# Nanobody variants against a YlxR domain-containing protein

Target, a YlxR domain-containing protein: MPTHSVPTEGSAPLRTCIGCRRREDQNLLVRLALDPSTETRSVTVDLRRRLPGRGAWLHPATDCLQVALRRRAFHRAFRGPVETDSLTDLFEQTVTSAPPMTAEEQDTPALTTDNESGSEI

Starting nanobody, numbered sequentially along the chain: QVQLQESGGGLVQAGGSLKLSCTASGLTSNIPALGWFRQIARKKREFVASIIIIIGLTNYLDSVKGRFIISRDDAKNTLYLQMNSLKPEDTAVYYCAAFGYTRGIGSSDWLSYWGQGTQVTVSS

Here is the predicted structure of the unmutated complex.
């Protein structure tokens, strides 16, 4: 049974996803920061969590990225215009290069998995 | 529906190694993160390791860094945890977990899916 993600004891700090606004163990999020290797203000994934300056946290899911883009959340988080093309390309390339199992997304789906069972973690 | 099954637990001497496996079914592009957690009796579950699938980013609990390695085999839909240099304090029930959201939901219902757990016991 699926449950909403909850913090666990001994985990790293909680962070707020810039897309969906839920708090999450940072080990399940990606940190985003401005890319110091370019002269533009480009948002990139901070894999080692060592890039200087402001950071933002995002669930590594296309829906959360799209929500953040629609709400202009990156502009607010980084206090000005930023370029997000590299970030969106990364998420799109990964999705389009997914294995042929993406044929399942053609879809018989959309049946909601139902939440009528009792308590879950 | 996401279903997870752990295996590979058991009894091992301190300093030894063990490799846990988690077979997964029902994983889709909606499940971008997988991980391992552990639970000592009467304590809350503790994060051990995670992998963010789209970029291959791994994260580890500080006390297991350098000793544990998370990995996966896409062809077998299997997540692994290689545990080296085991210590008695690593004794716990280890759980495989998957994290994602339901398809087509407008707001972000980020959900967690859990296996039944496998016992790891490290003796001195």
């Amino acid at each position: 049974m699926p449950t909403h993600s909850v913090p666990t004891e001994g985990s790293a700090p909680l962070r707020t996803c810039i897309g969906c606004r839920r708090r999450e163990d940072q080990n399940l999020l990606v940190r985003l920061a401005l890319d110091p290797s370019t002269e533009t203000r480009s948002v990139t994934v901070d894999l080692r969590r060592r890039l200087p300056g402001r950071g933002a946290w995002l669930h590594p899911a296309t829906d959360c990225l799209q929500v953040a883009l629609r709400r202009r959340a990156f502009h607010r988080a980084f206090r000005g215009p930023v370029e997000t093309d590299s970030l969106t390309d990364l998420f799109e390339q990964t999705v389009t290069s997914a294995p042929p199992m993406t044929a399942e997304e053609q879809d018989t789906p959309a049946l909601t998995t139902d939440n009528e069972s009792g308590s879950e973690i | 529906q996401v279903q997870l099954q752990e295996s590979g637990g058991g009894l091992v001497q301190a300093g030894g190694s063990l490799k846990l496996s988690c077979t997964a079914s029902g994983l889709t592009s909606n499940i971008p993160a997988l991980g391992w957690f552990r639970q000592i009796a009467r304590k809350k579950r503790e994060f051990v390791a995670s992998i963010i699938i789209i970029i291959g980013l791994t994260n580890y609990l500080d006390s297991v860094k350098g000793r544990f390695i998370i990995s996966r085999d896409d062809a077998k839909n299997t997540l692994y945890l290689q545990m080296n240099s085991l210590k008695p304090e690593d004794t716990a029930v280890y759980y495989c977990a998957a994290f994602g959201y339901t398809r087509g939901i407008g707001s972000s219902d980020w959900l967690s899916y859990w296996g039944q757990g496998t016992q790891v016991t490290v003796s001195s």

All structures and binding outcomes here were computed, not measured.

## The CDR2 tip and the CDR3 aromatics

The first variant was I55T, at a CDR2 isoleucine that rested against target L47 and L90. With it, binding would probably have been severely compromised, so the starting design remained the parent sequence. No reliable pose emerged, but a smaller, polar side chain presumably suited these leucines poorly.

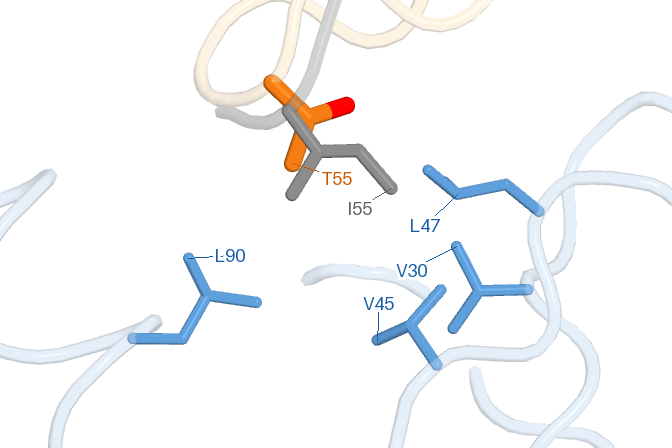
I55T near target V30, V45, L47 and L90, with the old side chain gray, the new one orange and target residues blue. The close-ups each come from a single predicted structure, whose polar contacts are dashed; a bond that most other predictions lack is treated as absent in the text.

F99I+Y101F changed CDR3, where F99 touched target L28 and Y101 met target A61 and D63. Predicted association deteriorated sharply, and the pair was dropped. The binder could not be placed with confidence, leaving the effects of losing a ring and losing a hydroxyl unresolved.

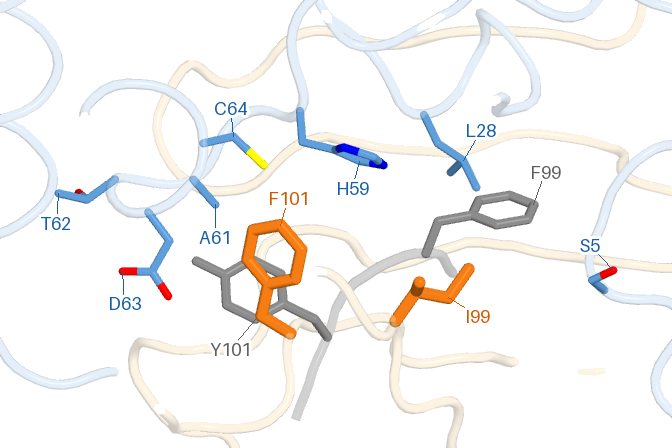
F99I+Y101F with target L28, H59, A61 and D63.

## CDR1 and the target's N-terminal tail

In A33V+S112D, the CDR1 alanine had no stable contact, while S112 in CDR3 hydrogen-bonded to target T3. Modelled binding strengthened, and this variant became the parent sequence. In a shifted pose, V33 reached target L28 and P60, whereas D112 gave up the T3 bonds and only grazed target H4. The added nonpolar packing may have outweighed those bonds, though neither mutation was tried alone.

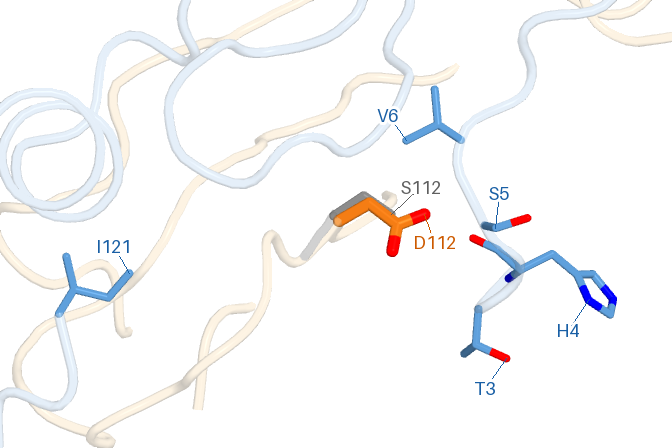
S112D beside target T3, H4, S5 and V6.

S29Y+F99Y+S107E replaced a CDR1 serine with no lasting contact, the phenylalanine on target L28 and a CDR3 serine that brushed target D63. Expected affinity fell, and the variant was set aside. Y99 still touched L28, Y29 and E107 found no partner, and binder N59 lost its hydrogen bond to target R49. These contacts did not single out a cause.

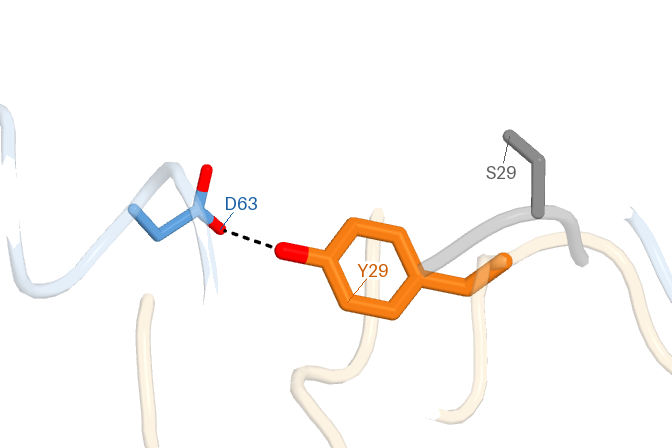
S29Y with target D63.

## CDR2 from the hydrophobic patch to target N27

I55F enlarged the side chain lying on target L47 and L90. Binding would probably have improved, and the mutation entered the parent sequence. F55 kept both leucines and added target V30, V45 and F91, while binder W110 gained hydrogen bonds to target H59 and the R22 backbone as the pose moved. The ring likely filled a hydrophobic patch that isoleucine only partly covered and threonine matched poorly.

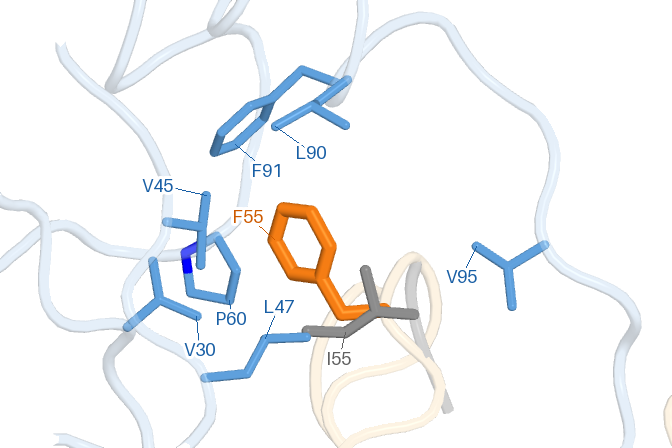
I55F among target V30, V45, L47, L90 and F91.

N59L removed a binder amide that lay against target N27 and hydrogen-bonded to its backbone. Association seemed to hold in the prediction, and the parent sequence was kept. L59 retained the packing without the bond, suggesting that the bond was dispensable or that nonpolar contact compensated.

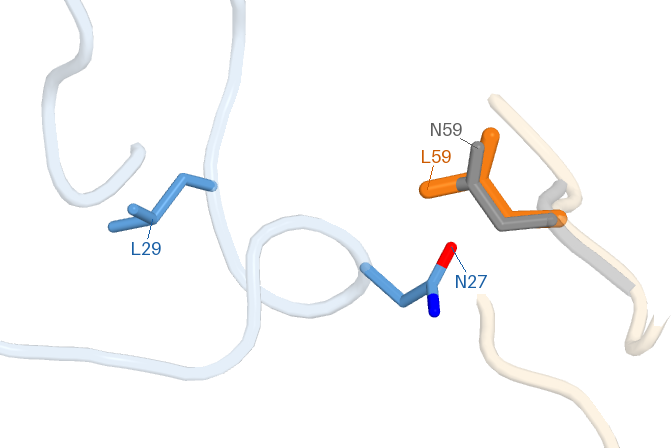
N59L beside target N27 and L29.

## CDR1 and CDR3 around target L28, H59 and P60

F99I, now alone, replaced the ring on target L28. Computed binding weakened, so F99 stayed. I99 made no consistent contact, and binder W110 lost its hydrogen bonds to target R22 and E24. Isoleucine was probably too short to reach L28, and a new contact there from binder F47 apparently did not compensate.

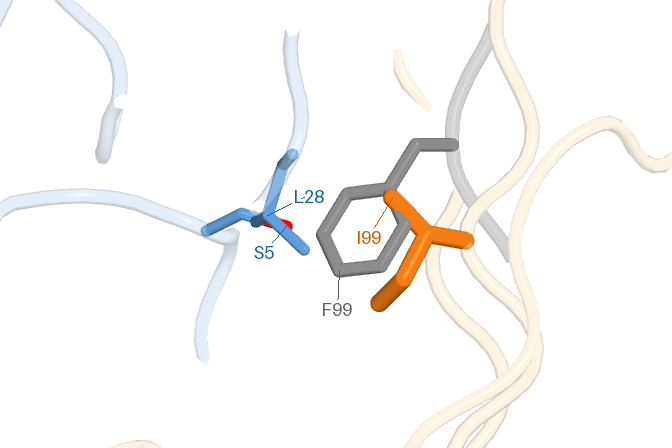
F99I with target S5 and L28.

N30D+P32N+W110F came next. Binder N30 had no regular partner, P32 sat on target P60, and W110 lay against target H59, hydrogen-bonding to it, to E24 and to the R22 backbone. Predicted affinity rose, and all three mutations were carried forward. N32 bonded to the P60 backbone, which proline cannot do, and touched P60 and A61. F110 traded hydrogen bonds for packing against target C20, R22 and H59, while D30 stayed free. Either the new bond or the smaller ring's fit could have helped, but their contributions were not separated.

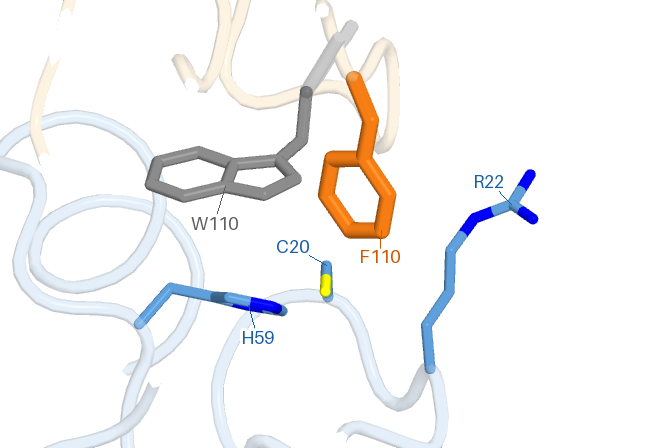
W110F with target C20, R22 and H59.

V33I+S107P altered the valine on target P60 and a serine that now had no stable contact. Binding would probably have suffered, and the parent sequence stood. I33 added target L28 and the P107 backbone bonded to target R22, but binder F55 lost target T94. Extra bulk or a stiffer CDR3 may have disturbed the overall fit despite the new contacts.

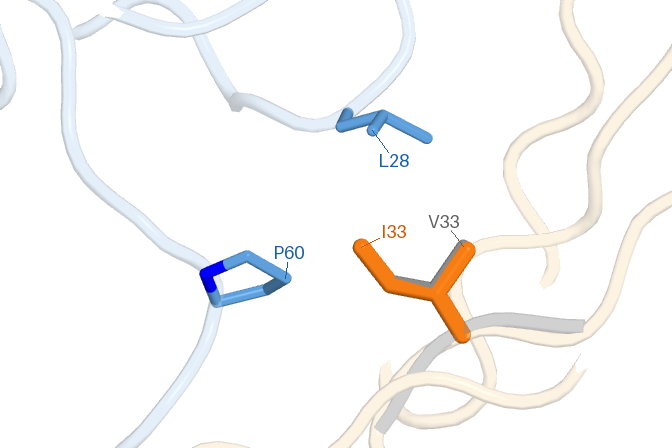
V33I with target L28 and P60.

In N32T+Y101E, N32 had been touching target P60 and A61, and Y101 target H59 and P60. Modelled association deteriorated, and the pair was not kept. T32 preserved the backbone bond to P60 but lost A61. E101 bonded to the backbone of target T62 and D63, yet brought its negative charge close to D63. Repulsion and lost aromatic packing were plausible costs, although N32T may have contributed.

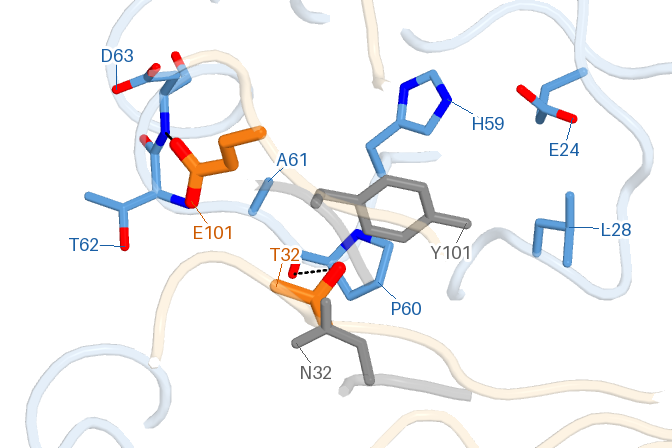
N32T+Y101E with target H59, P60, A61, T62 and D63.

## The hydrophobic patch and the length of CDR3

F55I+G106A changed the ring spanning target V30, V45, L47, L90, F91 and T94, along with a CDR3 glycine that had no persistent contact. Binding was expected to weaken, and the variant was discarded. I55 held only L90, and A106 engaged nothing. Together with the earlier I55F result, this pointed to reduced coverage of the patch as the likely cause.

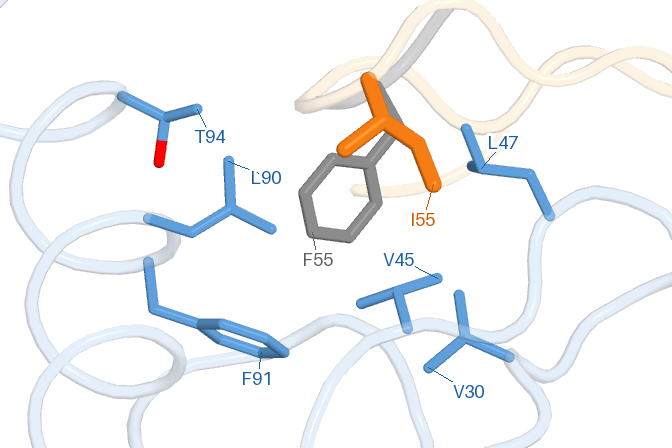
F55I among target V30, V45, L47, L90, F91 and T94.

Y101R replaced the tyrosine against target H59 and P60. Predicted affinity fell, so Y101 remained. R101 touched target H59 and C64 but left P60 and approached the positively charged target R22. With acidic D63 and basic R22 both within reach, this site seemed to suit a neutral side chain better than either charge.

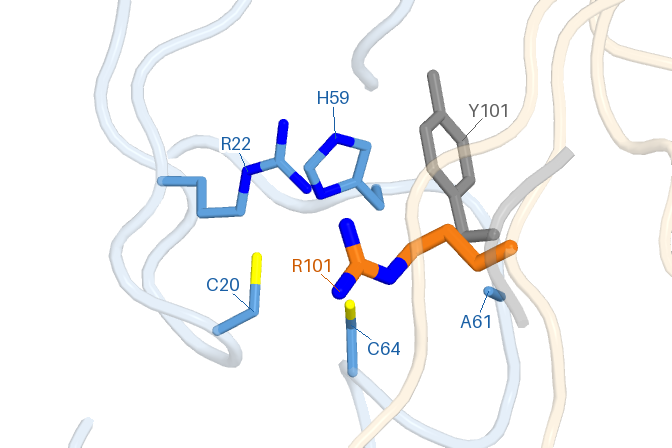
Y101R with target C20, R22, H59, A61 and C64.

D109E+L111Q changed CDR3 residues that no longer made steady contact. Binding would probably have been about the same, and the parent sequence was retained. Neither new side chain engaged the target, which likely explained the tolerance, although neighboring contacts shifted.

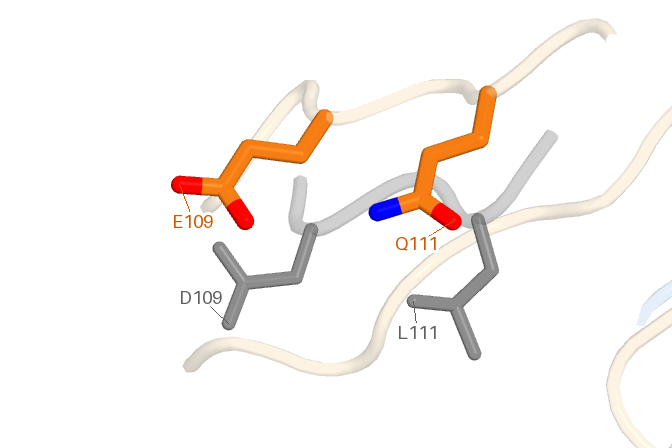
D109E+L111Q, with no target residue close enough to be drawn.

V33I+S107P+D109E revisited the valine on target P60 and two CDR3 residues without stable partners. Computed association deteriorated greatly, and the variant was dropped. I33 again reached target L28, but P107 and E109 had no lasting contact. Binder F110 lost target R22, and binder R103 lost its backbone bond to target D63. CDR3 may have been seated less well, but the contacts did not explain the size of the decline.

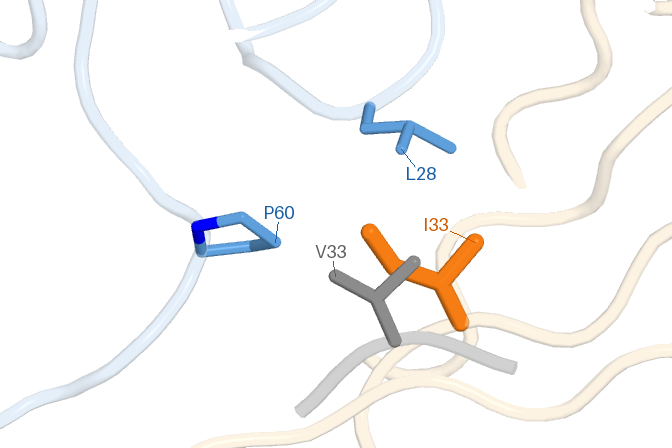
V33I beside target L28 and P60.

## CDR2 beside target N27 and R49

In S50R+N59R+S107T, binder S50 and N59 had both been hydrogen-bonded to the target N27 backbone, and N59 also to target R49, while S107 was unengaged. Binding was predicted to weaken, and the parent sequence stayed. R50 and R59 formed salt bridges with target E105 and D107, respectively, but both sat near the like charge of R49. T107 remained free, and binder V33 and I52 lost target P60 and V30, respectively. Repulsion and disrupted packing may have outweighed the salt bridges.

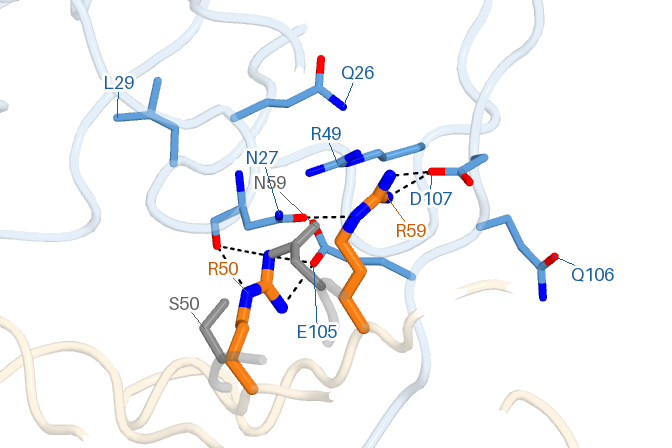
S50R+N59R with target N27, R49, E105 and D107.

## The interface as a whole

The best design carried N30D+P32N+A33V+I55F+W110F+S112D. It was predicted to bind far better than the start, with moderate confidence in its interface.

Final sequence: QVQLQESGGGLVQAGGSLKLSCTASGLTSDINVLGWFRQIARKKREFVASIIIIFGLTNYLDSVKGRFIISRDDAKNTLYLQMNSLKPEDTAVYYCAAFGYTRGIGSSDFLDYWGQGTQVTVSS

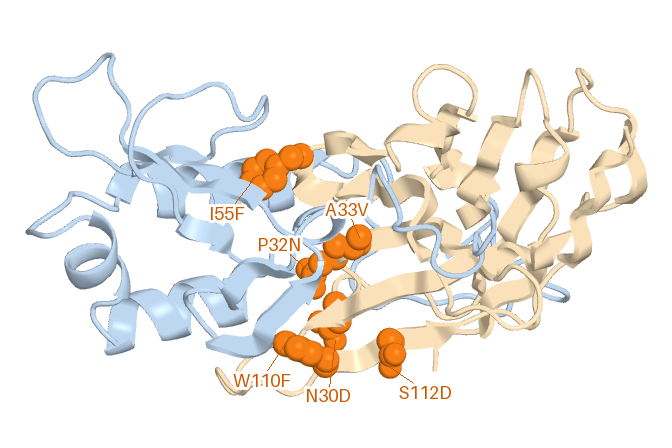
The final complex, with the target pale blue, the binder pale orange and side chains that differ from the start as orange spheres.

The predictions favored a large hydrophobic ring at binder position 55, covering target V30, V45, L47, L90, F91 and T94, with binder I52, I54 and L57 packed alongside. They also favored phenylalanine at 99 to reach target L28, and tyrosine at 101 against target H59 and P60. These preferences had the clearest support, each coming from a single mutation.

Support came only from combined mutations for a backbone-bonding asparagine at 32 and a compact valine at 33, both on target P60, and for phenylalanine at 110 against target C20, R22 and H59. Neutral residues at binder 50 and 59 appeared to suit target N27, with leucine tolerated at 59. Binder 109 and 111 accepted polar replacements as a pair, and the bonds to target T3 seemed expendable.

The predictions argued against smaller or polar side chains at 55, isoleucine at 99 and charge at 101. They also disfavored V33I together with S107P, and paired arginines beside target R49. Overall, they favored well-fitted nonpolar and aromatic packing, while new hydrogen bonds or salt bridges did not by themselves ensure a gain.